Interviewer: The starting design is an 81-residue minibinder against a DUF2169 domain-containing protein from Alphaproteobacteria.

The target: MKLTFSPTRMDATLTASVAGDVLTLNGSALDFSPLPPGATLPCAAIGCDWIAGDVTRDEAGVLSVPLILPHGPIPWPAPPEAQAVTHPEPMEVGDGPVALPHYEAPQIEEDAE

The binder: SRAARRLLRQYRGRALPLRVKGYTIVAATRPPQVPLSATLELLRAMHEAYRRGDRERLAREDAIVPVRVGPYTFPVAVERQ

Co-folded model of the target and the binder:
């Protein structure tokens, strides 16, 4: 299964796991096993807000699933570490938990007057 | 295709353009929204039951045909890409 990412600044978090052609997002399982080779399933038909676009299966049988990638605020200018979520690379994933791209801004505590 | 355009017009906002190798399958849904599994089985049925020649013939005929998937019946038009 190949995952691509659309970065979105939001407070929500995403967890993902894969079992064959089943993608589970925040506990909701999406079973793509019936999707034929060379077919495209429009995202409107999926009914999952974490799906960022159409899901495809190529002629070799490989699923490609575009996901929303949530992240917190990114400082300007963006540090190099933020590239993991601003320009996320596609992932080929097998079964199990997915190590989604992430960025945690350093926590700066400001003392009250 | 006229059949695909008619279907999209008649079912505005409830017709899905599904794609299978060189063909667009415009399938309309009725409220309530059909489950993902039914839409996927429609794609599988169109891929398996309508061989390349069958999809090509339906596109030439420019017709809206009913396709059954479990308890659901989808009005379908086929369009060559």
């Amino acid at each position: 299964m190949k995952l691509t990412f659309s970065p979105t600044r939001m407070d929500a978090t995403l967890t993902a796991s894969v079992a064959g052609d089943v993608l589970t997002l925040n506990g909701s399982a999406l079973d793509f096993s019936p999707l034929p080779p060379g077919a495209t399933l429009p995202c409107a038909a999926i009914g999952c807000d974490w799906i960022a676009g159409d899901v495809t299966r190529d002629e070799a049988g490989v699923l490609s699933v575009p996901l929303i990638l949530p992240h917190g605020p990114i400082p300007w200018p963006a540090p190099p570490e933020a590239q993991a979520v601003t320009h996320p690379e596609p992932m080929e994933v097998g079964d199990g938990p997915v190590a989604l791209p992430h960025y945690e801004a350093p926590q700066i505590e400001e003392d009250a007057e | 295709s006229r059949a695909a355009r008619r279907l999209l017009r008649q079912y505005r906002g409830r017709a899905l353009p599904l794609r299978v190798k060189g063909y667009t399958i415009v399938a309309a849904t009725r409220p309530p929204q059909v489950p993902l599994s039914a839409t996927l089985e429609l794609l599988r049925a169109m891929h398996e039951a309508y061989r390349r020649g069958d999809r090509e013939r339906l596109a030439r005929e420019d017709a809206i045909v009913p396709v059954r998937v479990g308890p659901y019946t989808f009005p379908v038009a086929v369009e060559r890409q």

How do they sit together?

Designer: All structures and binding effects here are computed, not measured. On the binder's first strand, Leu16 and Leu18 touch target Ala45 and Pro42, while Arg19 and the nearby loop residue Lys21 form backbone hydrogen bonds with target Thr40 and Gly38. The binder's second helix lays Leu36, Leu40, Leu43, Arg44 and His47 across a nonpolar patch of target Pro34, Leu35, Pro36, Leu41 and Ile46.

Interviewer: What happens with Leu18→Glu/His47→Met in the binder?

Designer: The original residues rest on target Pro42 and Pro36, respectively. Predicted affinity decreases sharply, and no reliable pose emerges. A charge beside the nonpolar proline ring may be costly, but the two substitutions cannot be separated.

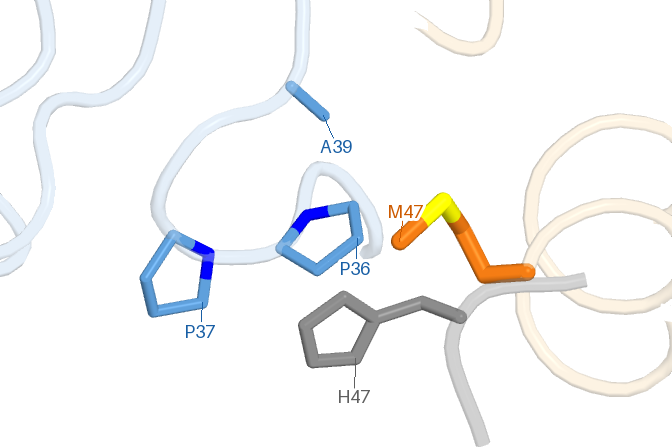
His47→Met near target Pro36, Pro37 and Ala39, with the old side chain gray, the new one orange and target residues blue. Dashes in these pictures mark polar contacts in a single prediction; some don't hold up in repeat predictions, and the text doesn't count them.

Interviewer: And Leu43→Met?

Designer: This helix leucine touches target Pro36 and Leu41. The modelled interaction gets much stronger, and the variant becomes the incumbent, the design that further substitutions build on. Methionine keeps both contacts and adds target Leu35, while binder Glu41 now meets target Pro34. The longer, flexible chain probably fills the patch better.

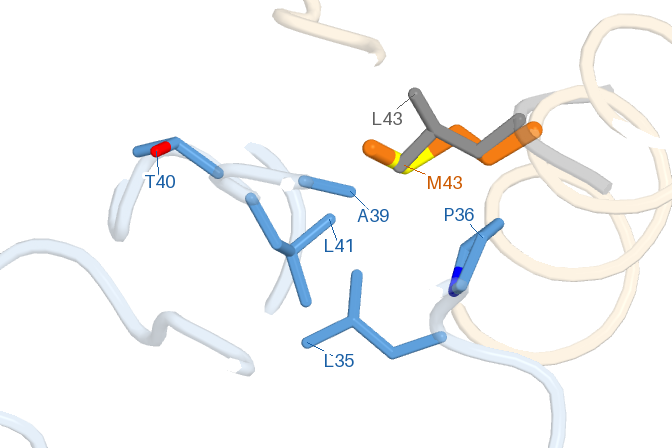
Leu43→Met among target Leu35, Pro36, Thr40 and Leu41.

Interviewer: What about Thr39→Leu/Arg44→Gln/His47→Arg?

Designer: The threonine grazes target Leu41 and Ala45; the arginine and histidine cover target Pro34 and Pro36. This variant is far less likely to bind, by the model, which cannot place it with confidence. Disturbed packing over the prolines is one possible cause.

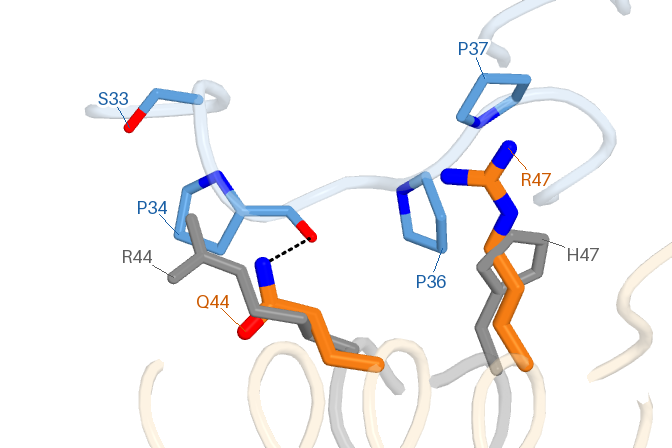
Arg44→Gln/His47→Arg beside target Ser33, Pro34, Pro36 and Pro37.

Interviewer: How does Leu36→His fare?

Designer: In the incumbent, this leucine nestles against target Leu30, Leu41 and Ile46. The substitution is expected to hurt badly, and the pose becomes uncertain. A polar ring probably suits those hydrocarbon neighbours poorly, since their side chains offer it no hydrogen bond.

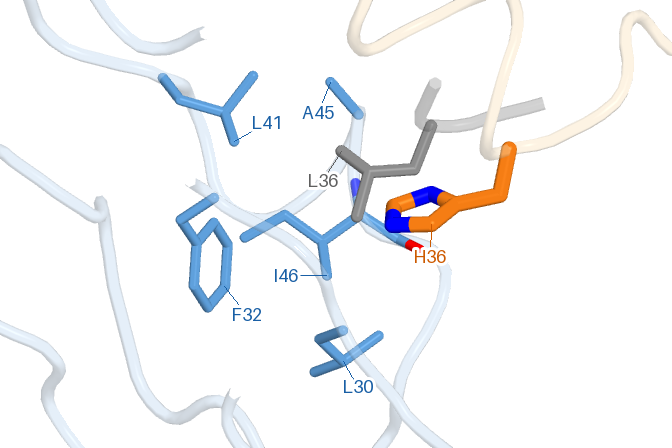
Leu36→His, overlaid on the incumbent's pose, near target Leu30, Leu41 and Ile46.

Interviewer: And Leu18→Arg/Lys21→Leu?

Designer: The leucine covers target Pro42. The lysine has its backbone bond to target Gly38 and, in the incumbent, a salt bridge to target Glu59. The modelled interaction gets much weaker, with no dependable pose. Putting charge on a nonpolar contact could explain it, as could removing the glutamate's polar partner.

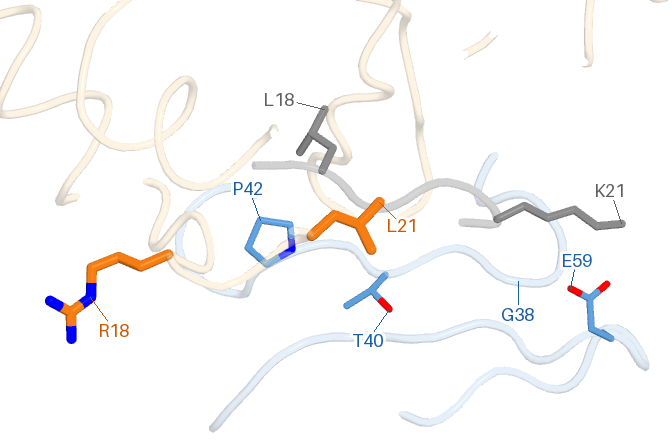
Leu18→Arg/Lys21→Leu, overlaid on the incumbent's pose, with target Gly38, Thr40, Pro42 and Glu59.

Interviewer: What does Leu36→Val/Leu40→Glu do?

Designer: Both leucines touch target Leu41; the first also meets target Leu30 and Ile46, the second target Pro34 and Leu35. Predicted affinity falls steeply, leaving no trustworthy placement. Burying glutamate is likely expensive, and the shorter valine may leave a gap.

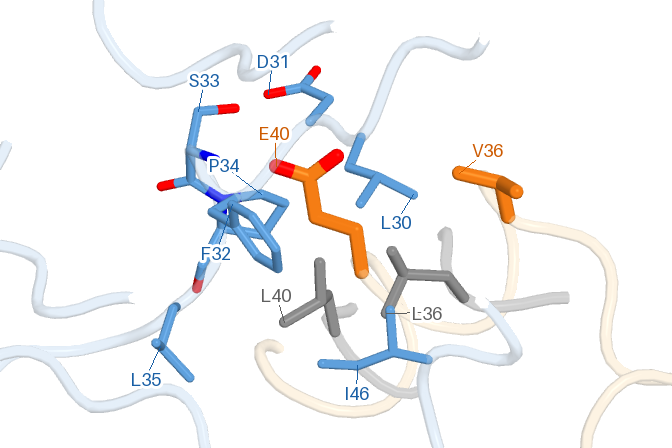
Leu36→Val/Leu40→Glu, overlaid on the incumbent's pose, near target Leu30, Pro34, Leu35 and Ile46.

Interviewer: What about Lys21→Met/Leu40→Met?

Designer: These replace the lysine paired with target Glu59 and the leucine on target Pro34, Leu35 and Leu41. The modelled interaction gets weaker. Binder Met21 keeps the backbone bond and touches the glutamate, but cannot form a salt bridge. Binder Met40 adds target Phe32, while binder Pro31 loses its contact with target Gly47. The lost charge pairing may matter, though neither substitution is isolated.

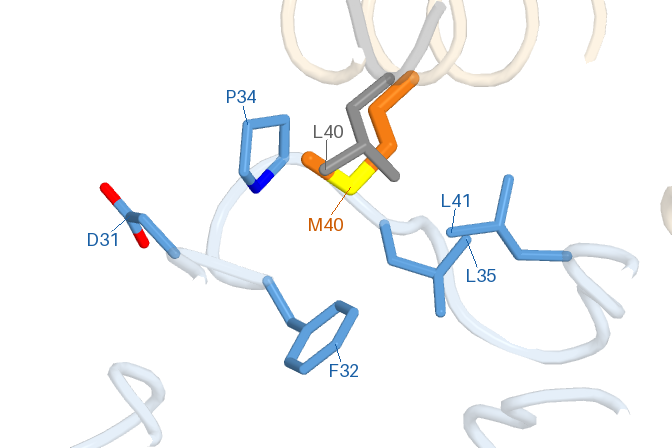
Leu40→Met among target Phe32, Pro34, Leu35 and Leu41.

Interviewer: And Leu18→Tyr/Arg19→Lys/Leu40→Phe?

Designer: The strand leucine lies on target Pro42, the arginine hydrogen-bonds to target Thr40, and the helix leucine sits in the nonpolar patch. By the model, binding is far less likely, and the contacts cannot be read reliably. The aromatic rings may be too bulky where leucine fits.

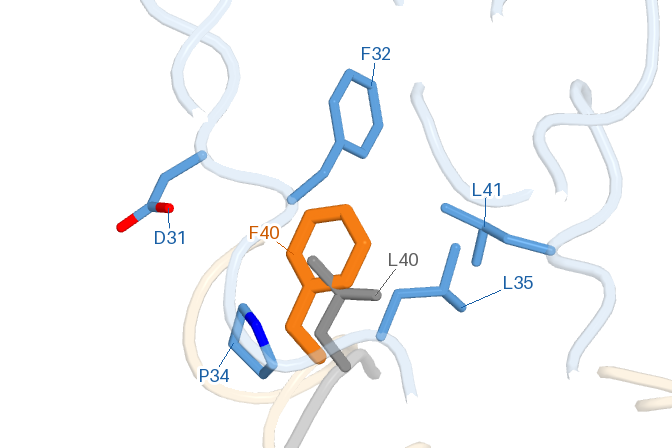
Leu40→Phe, overlaid on the incumbent's pose, near target Phe32, Pro34, Leu35 and Leu41.

Interviewer: How does Leu8→Arg/His47→Ala fare?

Designer: The leucine, in the first helix, has no consistent target contact; the histidine leans on target Pro36. Predicted affinity increases, and both substitutions join the incumbent. Alanine still touches that proline, so a methyl group seems sufficient. The new arginine makes no lasting contact, but an indirect contribution remains possible.

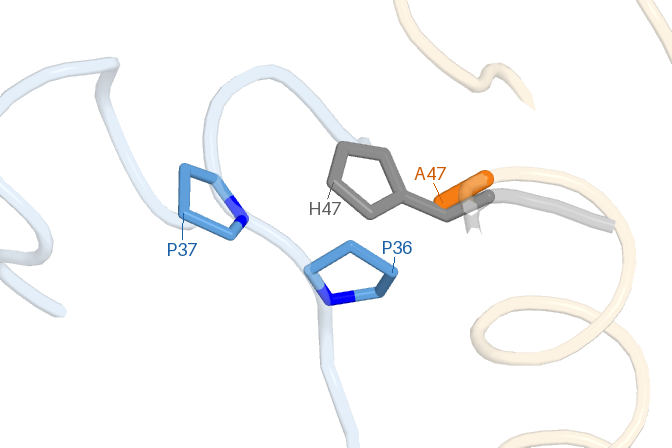
His47→Ala beside target Pro36 and Pro37.

Interviewer: What happens with Lys21→Gln/Thr29→Ala/Arg55→Leu?

Designer: The lysine engages target Gly38 and Glu59, the threonine brushes target Ala45, and the arginine, in the third helix, has no regular target partner. The modelled interaction gets much stronger, so all three carry forward. Glutamine keeps the backbone bond and hydrogen-bonds to target Glu59 and the backbone of target Pro37. The other two gain no contacts. An amide suited to both partners is a plausible explanation, although no variant tests it alone.

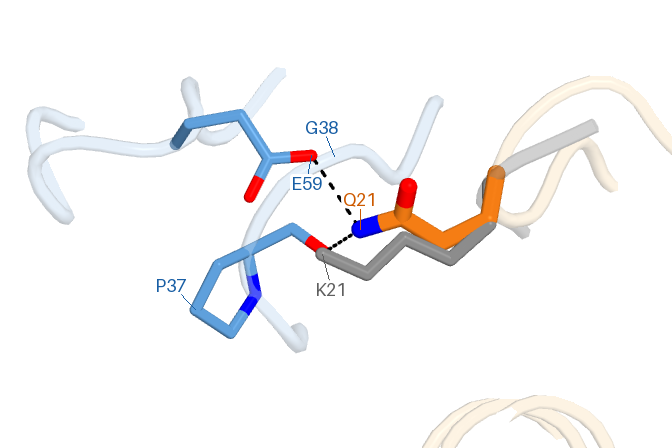
Lys21→Gln with target Pro37, Gly38 and Glu59.

Interviewer: And Arg19→Lys/Arg44→Met?

Designer: The first arginine pairs with target Thr40 and forms a salt bridge to target Asp54; the second lies against target Pro34. Predicted affinity is about unchanged, so the incumbent stays. Lysine keeps the threonine contacts without the salt bridge, and methionine still covers the proline, suggesting that this contact depends on packing more than charge.

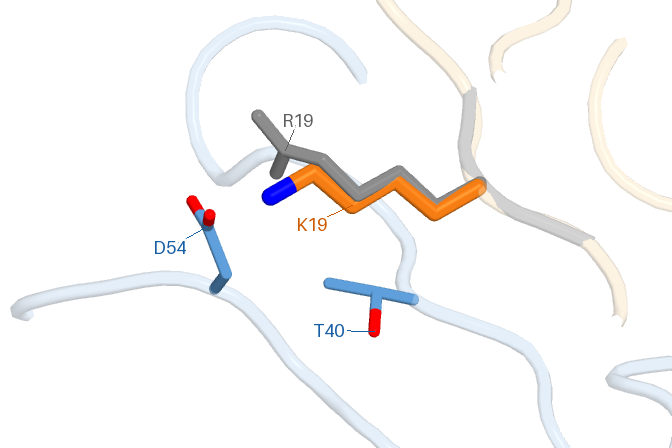
Arg19→Lys near target Thr40 and Asp54.

Interviewer: What about Arg19→His?

Designer: This again replaces the partner of target Thr40 and Asp54. The modelled interaction stays roughly level, and the incumbent keeps arginine. Histidine loses the salt bridge but preserves the backbone bond and packing with the threonine, which appear to be this position's main job.

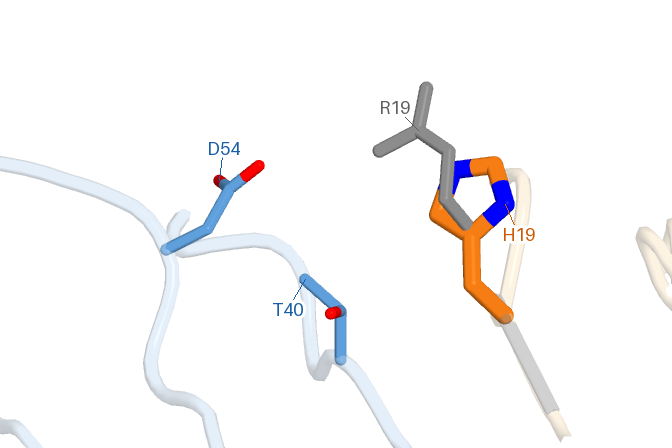
Arg19→His near target Thr40 and Asp54.

Interviewer: What does Pro17→Ile/Pro32→Arg/Ala59→Val do?

Designer: Binder Pro17 skims target Pro42, and the other two have no persistent target contact. The combination is expected to hurt. The new residues engage no further, but elsewhere binder Leu16 loses target Ala44 and binder Pro31 loses target Gly47, while binder Met43 gains target Thr40. The binder may be seated a little differently.

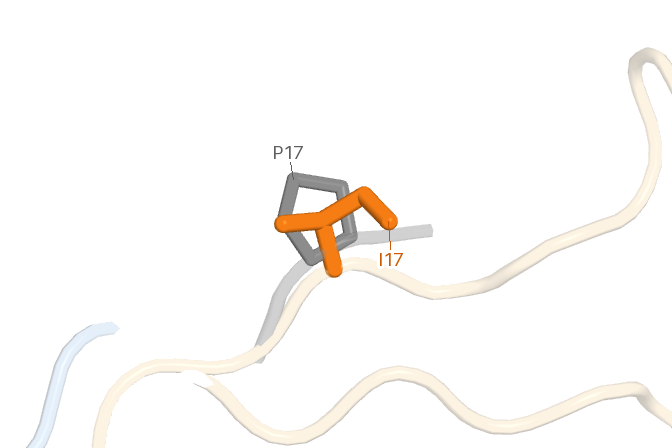
Pro17→Ile, with no target residue close enough to draw.

Interviewer: And Leu40→Ile?

Designer: The leucine contacts target Pro34, Leu35 and Leu41. Predicted affinity decreases. Isoleucine retains those neighbours and adds target Phe32, so the contacts alone do not explain the loss. Branching next to the backbone may suit the helix or the patch less well.

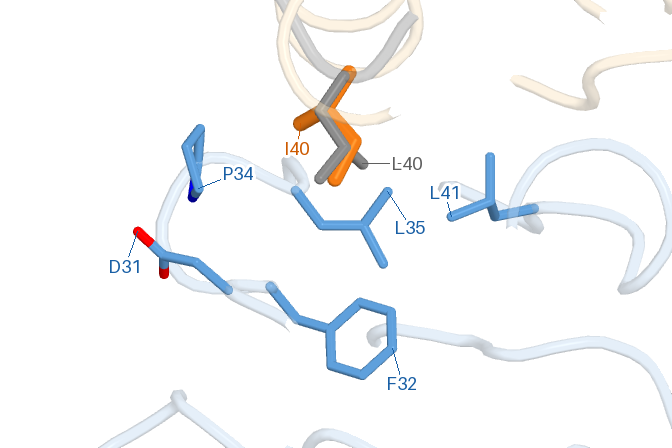
Leu40→Ile among target Phe32, Pro34, Leu35 and Leu41.

Interviewer: How does Gln21→Glu/Leu40→Arg/Arg44→Asp fare?

Designer: The glutamine bonds to target Pro37, Gly38 and Glu59, the leucine occupies the nonpolar patch, and the arginine touches target Pro34. The modelled interaction gets far weaker, with no credible pose. Glutamate could repel target Glu59, and the helix substitutions could spoil nonpolar packing; their shares are unknown.

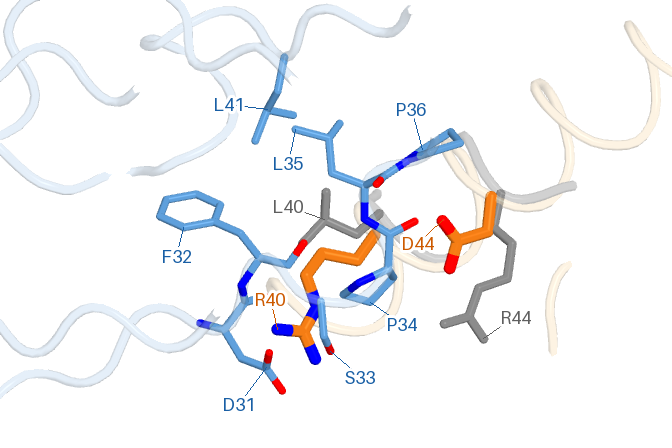
Leu40→Arg/Arg44→Asp, overlaid on the incumbent's pose, near target Pro34, Leu35, Pro36 and Leu41.

Interviewer: What about Arg30→Glu?

Designer: This loop arginine only just reaches target Ala44. The substitution is expected to make little difference and is not kept. Glutamate has no stable target contact, binder Pro31 loses target Ala45 and Gly47, and binder Met43 gains target Thr40. Charge seems unimportant at this peripheral position.

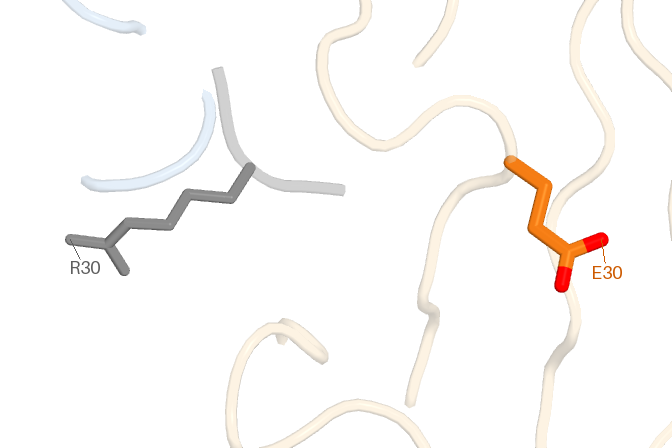
Arg30→Glu, with the old binder overlaid on the new pose and no target residue close enough to draw.

Interviewer: And Pro17→Ile alone?

Designer: The strand proline makes only glancing contact with target Pro42. This variant is less likely to bind, by the model. Isoleucine is equally marginal there; binder Leu16 loses target Ala44, binder Pro31 loses target Ala45 and Gly47, and binder Met43 gains target Thr40. The last two shifts also accompany the neutral Arg30→Glu, so proline's value may lie in shaping the strand around binder Leu16.

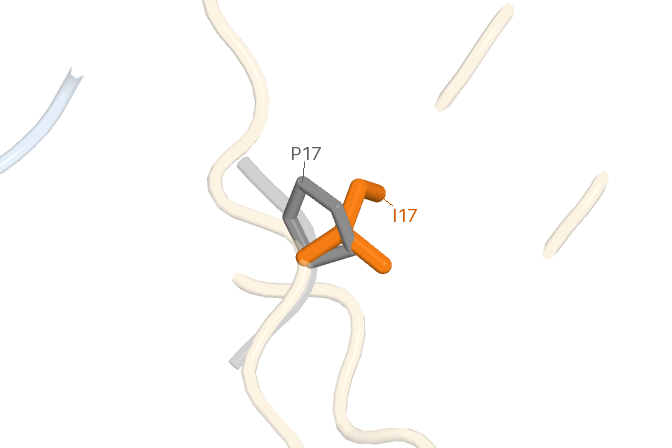
Pro17→Ile as a single substitution, with no target residue near enough to show.

Interviewer: Which design comes out best overall?

Designer: The one carrying Leu8→Arg/Lys21→Gln/Thr29→Ala/Leu43→Met/His47→Ala/Arg55→Leu, whose predicted interaction is much stronger than the starting design's.

Its sequence: SRAARRLRRQYRGRALPLRVQGYTIVAAARPPQVPLSATLELMRAMAEAYRRGDLERLAREDAIVPVRVGPYTFPVAVERQ

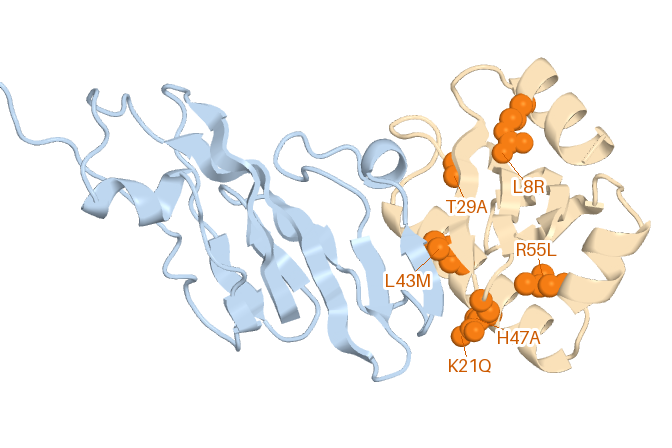
The final complex, with the target pale blue, the binder pale orange and side chains that differ from the start as orange spheres.

Interviewer: What does this target want from a binder?

Designer: The predictions favor a closely fitted nonpolar helix face over target Pro34, Leu35, Pro36, Leu41 and Ile46, with leucine at binder positions 36 and 40 and methionine at 43. Alanine suffices at 47, and arginine or methionine can provide the packing at 44.

They also favor backbone pairing with target Thr40 and Gly38. Around it, the binder does best with proline at 17, leucine at 18 against target Pro42, and glutamine at 21 reaching target Pro37 and Glu59, although those last two are only varied in combinations. The salt bridge from binder position 19 appears dispensable.

They argue against polar or charged residues at binder positions 18, 36 and 40, and possibly aromatic bulk at 18 and 40. Extra contact is no guarantee: isoleucine at 40 touches more of the target than leucine does, yet lowers predicted affinity.